A histidine, surrounded by hydrophobic side chains and with a pair of lysines nearby, marks this site on anaerobic nitrite reductase HB2, a hemoglobin of flowering plants. The binder is an 86-residue miniprotein with two helices. Nothing here is measured: the structures are computed, and each mutation's effect is inferred from how a prediction rates the interface.

Target: MGFTDKQEALVRDSWEFMKQDIPQLSLRFFSLILEIAPVAKNMFSFLKDSDELPENNPKLRAHAVKVFKMTCESAIQLREKGEVVVGETTLKYLGSIHLQKRVADPHFEVVKEALLRTVKEATGNKWKDEMKEAWSEAYDQLASAIKAEMHAEAAA

Starting binder: SQEEKTRELLRMIAILLNMFLVLIEMYEMAEELREMIRQAEDPEEREELEEALEELEEEIEEMEEIFDEAFEEYEALFNAFARESQ

Computed backbone of the complex, before any changes:
Amino acid sequence: MGFTDKQEALVRDSWEFMKQDIPQLSLRFFSLILEIAPVAKNMFSFLKDSDELPENNPKLRAHAVKVFKMTCESAIQLREKGEVVVGETTLKYLGSIHLQKRVADPHFEVVKEALLRTVKEATGNKWKDEMKEAWSEAYDQLASAIKAEMHAEAAA
Amino acid sequence: SQEEKTRELLRMIAILLNMFLVLIEMYEMAEELREMIRQAEDPEEREELEEALEELEEEIEEMEEIFDEAFEEYEALFNAFARESQ
């Protein structure tokens, strides 16, 4: 079952509307990730109220803007898979990840939930089952394509 | 080709998402260290914690530079992809 013309129009039209408020929506997206993610819920119990909490960090907030735009735009425009060609740029970044933690499927679901709740808040009365399904399908296709590419890379 | 750009974009998206989540964890760890330093009463313990925080802050700076560079490359590829798709 593919992505219908109606679903594509719903996502594209709502994204065009949402682009007018990307800074605010990106911060909502970031806040929702922190609320949903197990890491954020496991913040150390000995931390007292701090003005330097991660949600207030200006660099993380700037990254959230970039990640929110990337996720939305790629979900809208990247739907086809192709043959694997490893670029020199991709290889250099893979070697620099210090925590050695793989991107896990649960992390994609955190991003999905945060994304859908952000779009719901942004679209208000326009948020209906049809729009929810359109955005969910767009994200699911993106996440599936990413997972397939990462699995093909590991098998090679 | 368009397929080639799509695959490279997908890999870069995965990397950038992972780095963003890792950076969140690193900043949370840095804040924990700062609180531990504020509460430390033993000067040797405080100095050890301060050294750990400095090391972590250096790692954060490195990850920030890598993220920014990777995002610029992602943006260039995505814009090229979007032009060819229209």

Each design mutates the running best and is compared with it. Mutations always refer to the binder.

V22I+M26W is predicted to bind about as well as the start, which remains the running best. Both positions lie in the first helix. Val22 touches the target's Leu99, a contact Ile22 does not keep, and neither methionine nor tryptophan at 26 finds a steady partner.

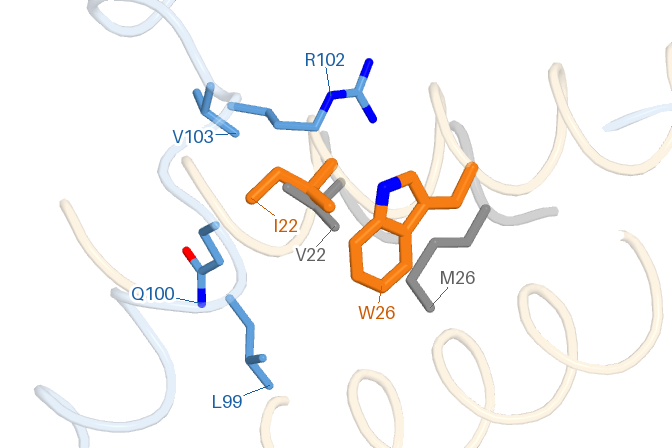
V22I+M26W near the target's Leu99, Arg102 and Val103, with old side chains in gray, new ones in orange and target residues in blue. Dashes in these pictures mark polar contacts in a single prediction; the text counts only contacts that most of the models share.

L21F+E31G is predicted to bind better and becomes the running best. Leu21 reaches only the target's His107, while the larger phenylalanine ring also meets Ile33, Val110 and Val111. Glycine at 31 removes a negative charge from beside the target's Glu52, which gains a salt bridge to the binder's Arg38. Fuller hydrophobic packing and less repulsion could each contribute.

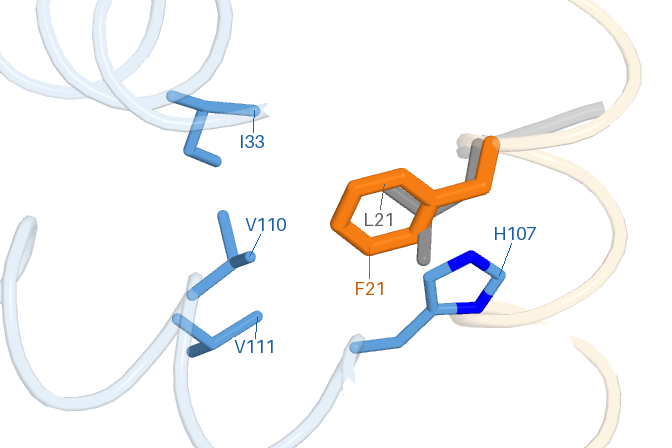
L21F with the target's Ile33, His107, Val110 and Val111.

I13A+E28T makes no real difference to predicted binding and is set aside. Alanine at 13 keeps the target's Met70 but loses Ile146. Glu28 lies against the target's Ala40, Met43 and Pro54, whereas the shorter threonine only grazes Phe44, Leu47 and Pro54. The lost contacts seem dispensable, or are offset by small shifts elsewhere.

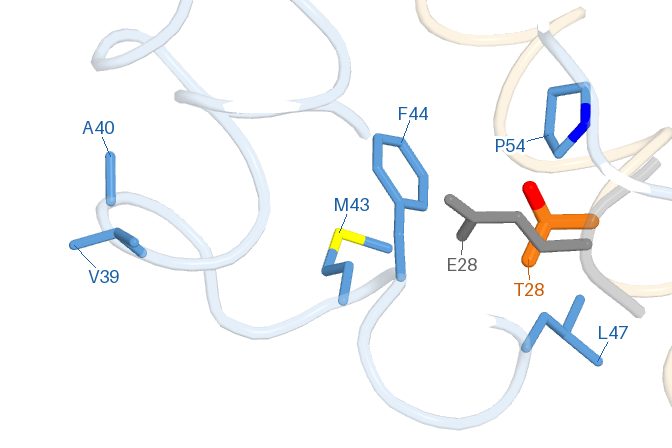
E28T with the target's Ala40, Met43, Phe44, Leu47 and Pro54.

I13V+E28Q is computed to be neutral, so the running best stays. Valine preserves the contacts of Ile13 with the target's Met70 and Ile146. Glutamine, much like glutamate without the charge, stays on the target's Met43 and Pro54 and trades Ala40 for Val39.

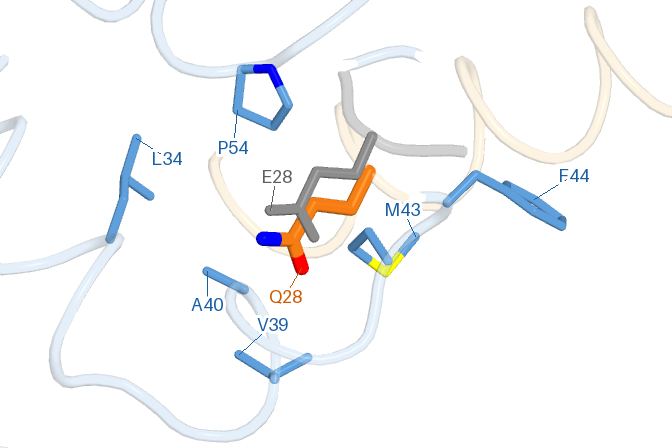
E28Q with the target's Val39, Ala40, Met43 and Pro54.

F20I+D68Y is predicted to bind far worse and is dropped. In the running best, Phe20 nestles among the target's Phe30, His63, Ala64 and Val67, and Asp68, on the second helix, forms a salt bridge with the target's Lys66. With the ring and the charge both gone, the binder cannot be placed reliably, and either loss could be responsible.

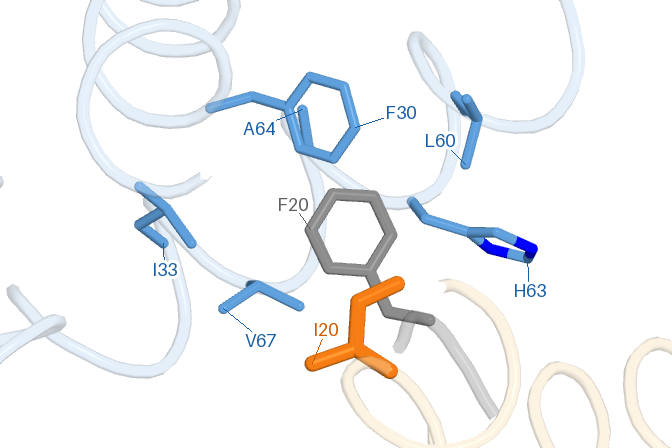
F20I with the target's Phe30, His63, Ala64 and Val67.

A14I+E64T is computed to be unfavorable. Isoleucine at 14 adds the target's Ile146 to alanine's contact with Met150, but the binder's Leu10 loses Ile146, which may reflect crowding. On the second helix, threonine gives up the salt bridge from Glu64 to the target's Lys59 and only brushes His63.

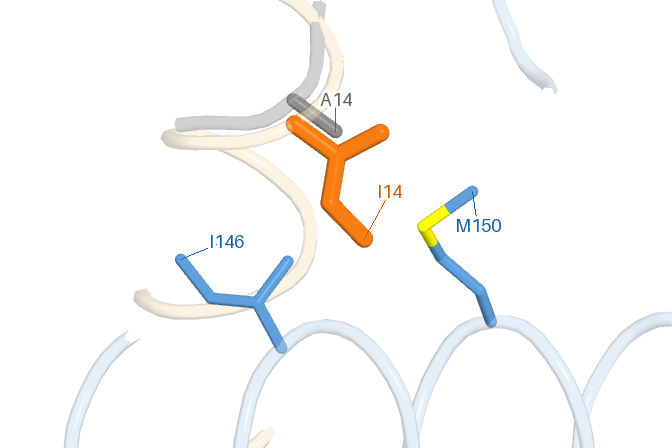
A14I with the target's Ile146 and Met150.

With L9K+E28K, the binder is predicted to bind worse. Lys9 hydrogen-bonds to the target's Gln77 but gives up leucine's hold on Leu78, which the binder's Phe81 loses too. Lys28 hydrogen-bonds to the backbone of the target's Val39 and keeps Met43, letting go of Ala40 and Pro54. The new polar contacts apparently do not pay for the lost packing.

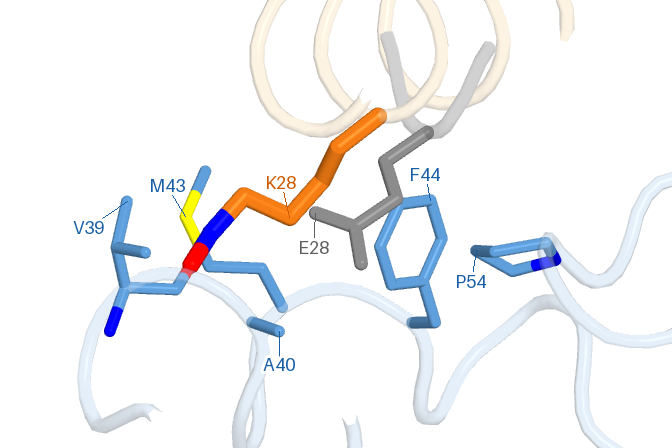
E28K with the target's Val39, Ala40, Met43 and Pro54.

F21L+F67K is computed to be strongly unfavorable. It takes one ring away from the target's Ile33, His107, Val110 and Val111, and swaps another, which rests on His63, Lys66 and Val67, for a positive charge. No trustworthy pose results. The start manages with Leu21, so suspicion falls on putting lysine beside the target's Lys66, although the pair does not isolate it.

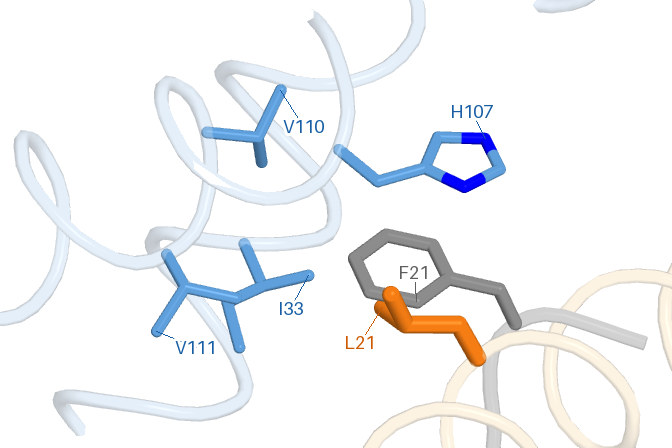
F21L with the target's Ile33, His107, Val110 and Val111.

Q2R+I13F leaves predicted binding about level and is not kept. Gln2 hardly reaches the target's Lys81, and arginine finds no lasting contact. Phe13 holds the target's Met70 and Ile146 and adds Thr71, Ser74 and Leu142, while the binder's Leu17 shifts from Met70 toward Phe108 and Val111. Position 13 appears to accept hydrophobic side chains of very different sizes.

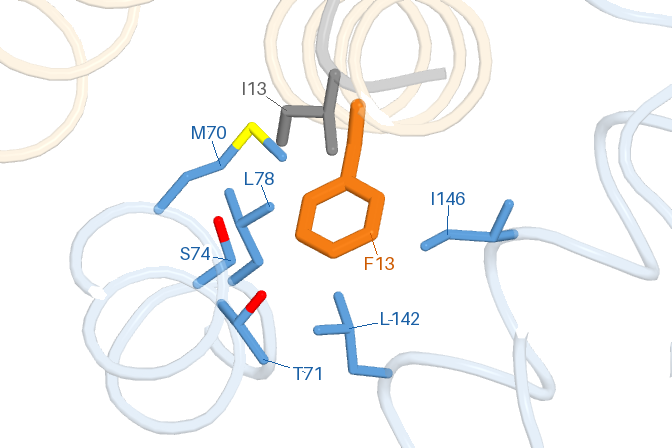
I13F with the target's Met70, Thr71, Ser74, Leu142 and Ile146.

L10Y+F21M is predicted to bind worse. Tyrosine keeps the contacts of Leu10 with the target's Ala145, Ile146 and Glu149 and extends to Leu78 and Leu142. Methionine at 21 still reaches the target's Ile33 and His107, but not Val110 or Val111. Leaving those valines is a plausible cost, though the bulky tyrosine may also fit poorly.

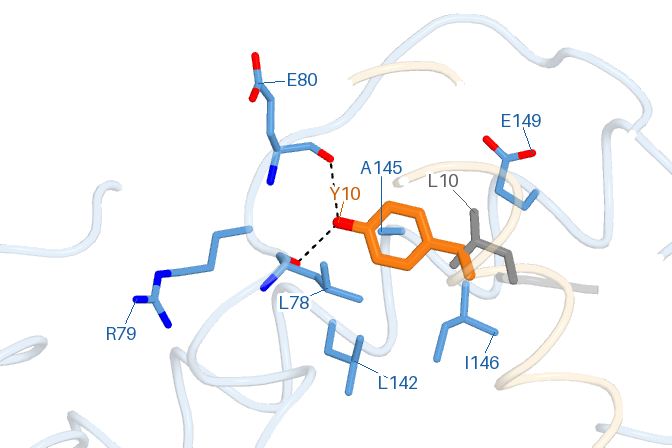
L10Y with the target's Leu78, Leu142, Ala145, Ile146 and Glu149.

The computed effect of F21V+E28L is unfavorable. Of the phenylalanine's partners, the small valine retains only the target's His107. Leu28 covers the same target residues as glutamate, Ala40, Met43 and Pro54, so the emptied space at 21 is the likelier cause. The binder's Glu64 also trades its salt bridge with the target's Lys59 for a hydrogen bond to His63.

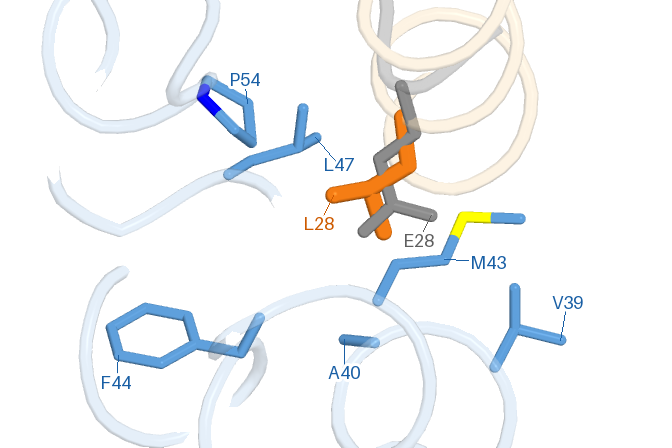
E28L with the target's Ala40, Met43 and Pro54.

R7K+G31K is predicted to bind worse. Lysine at 7 touches the target's Glu149 just as arginine does. Lys31 fills the space glycine leaves, meeting the target's Leu47 and Glu52 without forming a salt bridge. Meanwhile the binder's Glu28 loses the target's Met43 and its Glu35 loses Phe46, so the long side chain may be nudging this end of the helix out of place.

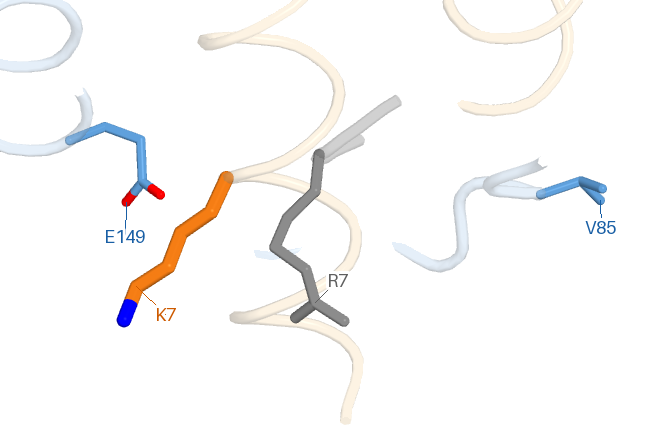
R7K with the target's Val85 and Glu149.

F20V is predicted to bind far worse. Valine keeps only the target's Val67, losing Phe30, His63 and Ala64. Because this mutation comes alone, it singles out the binder's Phe20 as an anchor. A short, branched side chain probably cannot span the pocket as a ring does, which would also fit the result for F20I+D68Y.

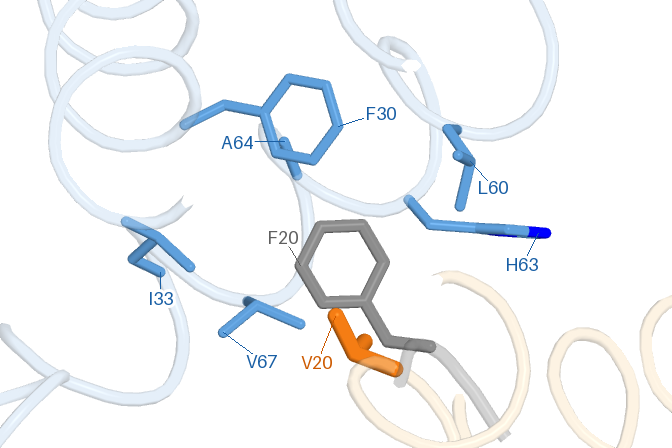
F20V with the target's Phe30, His63, Ala64 and Val67.

T6R+E28Q is computed to be favorable and takes over as the running best. Thr6 scarcely meets the target's Leu78. Arginine stretches along Leu78, Glu80 and Lys81 and hydrogen-bonds to the backbone of Leu78 and Glu80, where a helix gives way to a loop. Gln28 keeps the target's Ala40 and Met43 but leaves Pro54. E28Q is neutral when paired with I13V, so the arginine is the likelier contributor, though it is never tested alone.

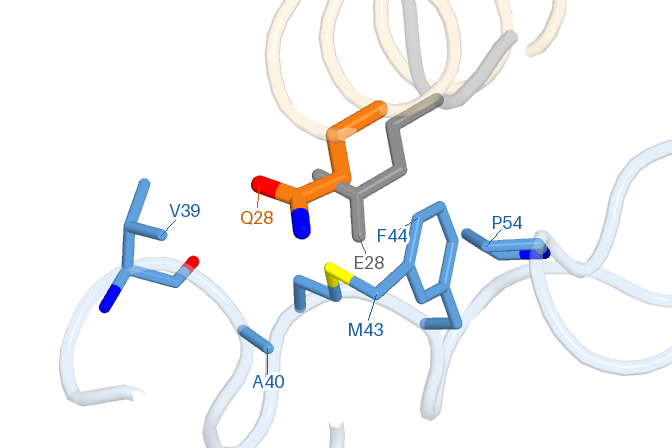
E28Q with the target's Val39, Ala40, Met43 and Pro54.

M29R is predicted to bind better, and it too is carried forward. Neither methionine nor arginine makes steady contact with the target from here. Elsewhere, the binder's Ile24 picks up the target's Leu60 and its Glu73 loses Tyr93. These contacts do not clearly explain the gain; arginine may simply suit an outward position on a glutamate-rich binder.

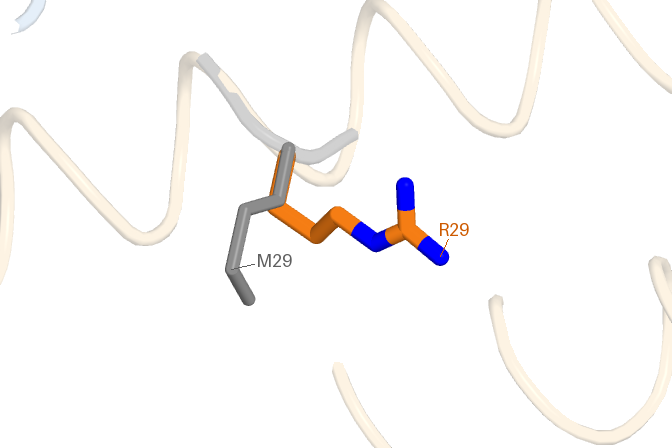
M29R, with no target residue close enough to be drawn.

Y74W has a neutral computed effect and is not adopted. On the second helix, tryptophan leans on the target's Met70 just as tyrosine does, and its larger ring finds no new partner. Gains and losses elsewhere appear to balance.

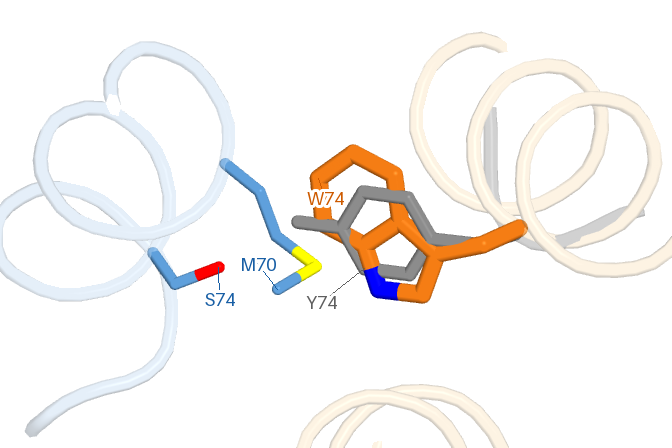
Y74W with the target's Met70 and Ser74.

L17F is predicted to bind about as well as the running best, which stays. Phenylalanine keeps leucine's contact with the target's Met70 and adds Val67 and Phe108, while the binder's Glu32 loses the target's Phe46. There seems to be room for a ring here, but no reward for it.

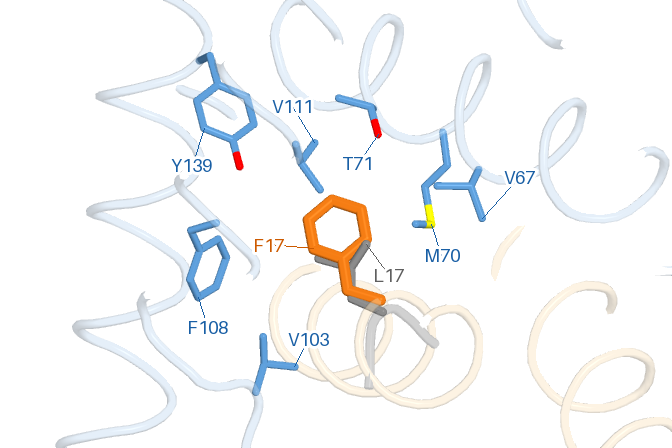
L17F with the target's Val67, Met70 and Phe108.

The best design overall carries T6R+L21F+E28Q+M29R+E31G. It is predicted to bind far better than the start, with a confidently modelled interface.

Final binder: SQEEKRRELLRMIAILLNMFFVLIEMYQRAGELREMIRQAEDPEEREELEEALEELEEEIEEMEEIFDEAFEEYEALFNAFARESQ

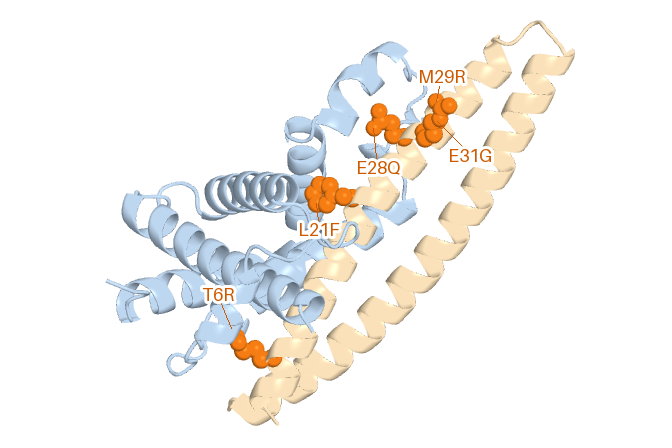
The whole final complex, with the target in pale blue, the binder in pale orange and side chains that differ from the start as orange spheres.

The predictions favor a binder built around neighboring aromatic rings on its first helix. Phe20 has the firmest support, filling the pocket formed by the target's Phe30, His63, Ala64 and Val67. Phe21 spans the target's Ile33, His107, Val110 and Val111, and every design that replaces it is computed to be unfavorable, though always alongside another mutation. Hydrophobic side chains at binder positions 13 and 17 cover the target's Met70, with latitude in size and no predicted benefit from extra bulk.

Around this core, the favored design has arginine at 6 to reach the backbone at the target's Leu78, glutamine at 28 beside the target's Met43, an outward arginine at 29, and glycine at 31 in place of an acid near the target's Glu52. It keeps leucines at 9 and 10 and alanine at 14. On the second helix it keeps Phe67 against the target's His63, with Glu64 and Asp68 facing the target's Lys59 and Lys66.

Above all, the predictions argue against shrinking Phe20. On the weaker evidence of paired mutations, they also discourage smaller side chains at 21, lysine at 9, 31 or 67, extra bulk at 10 or 14, and removing the acids that face the target's lysines.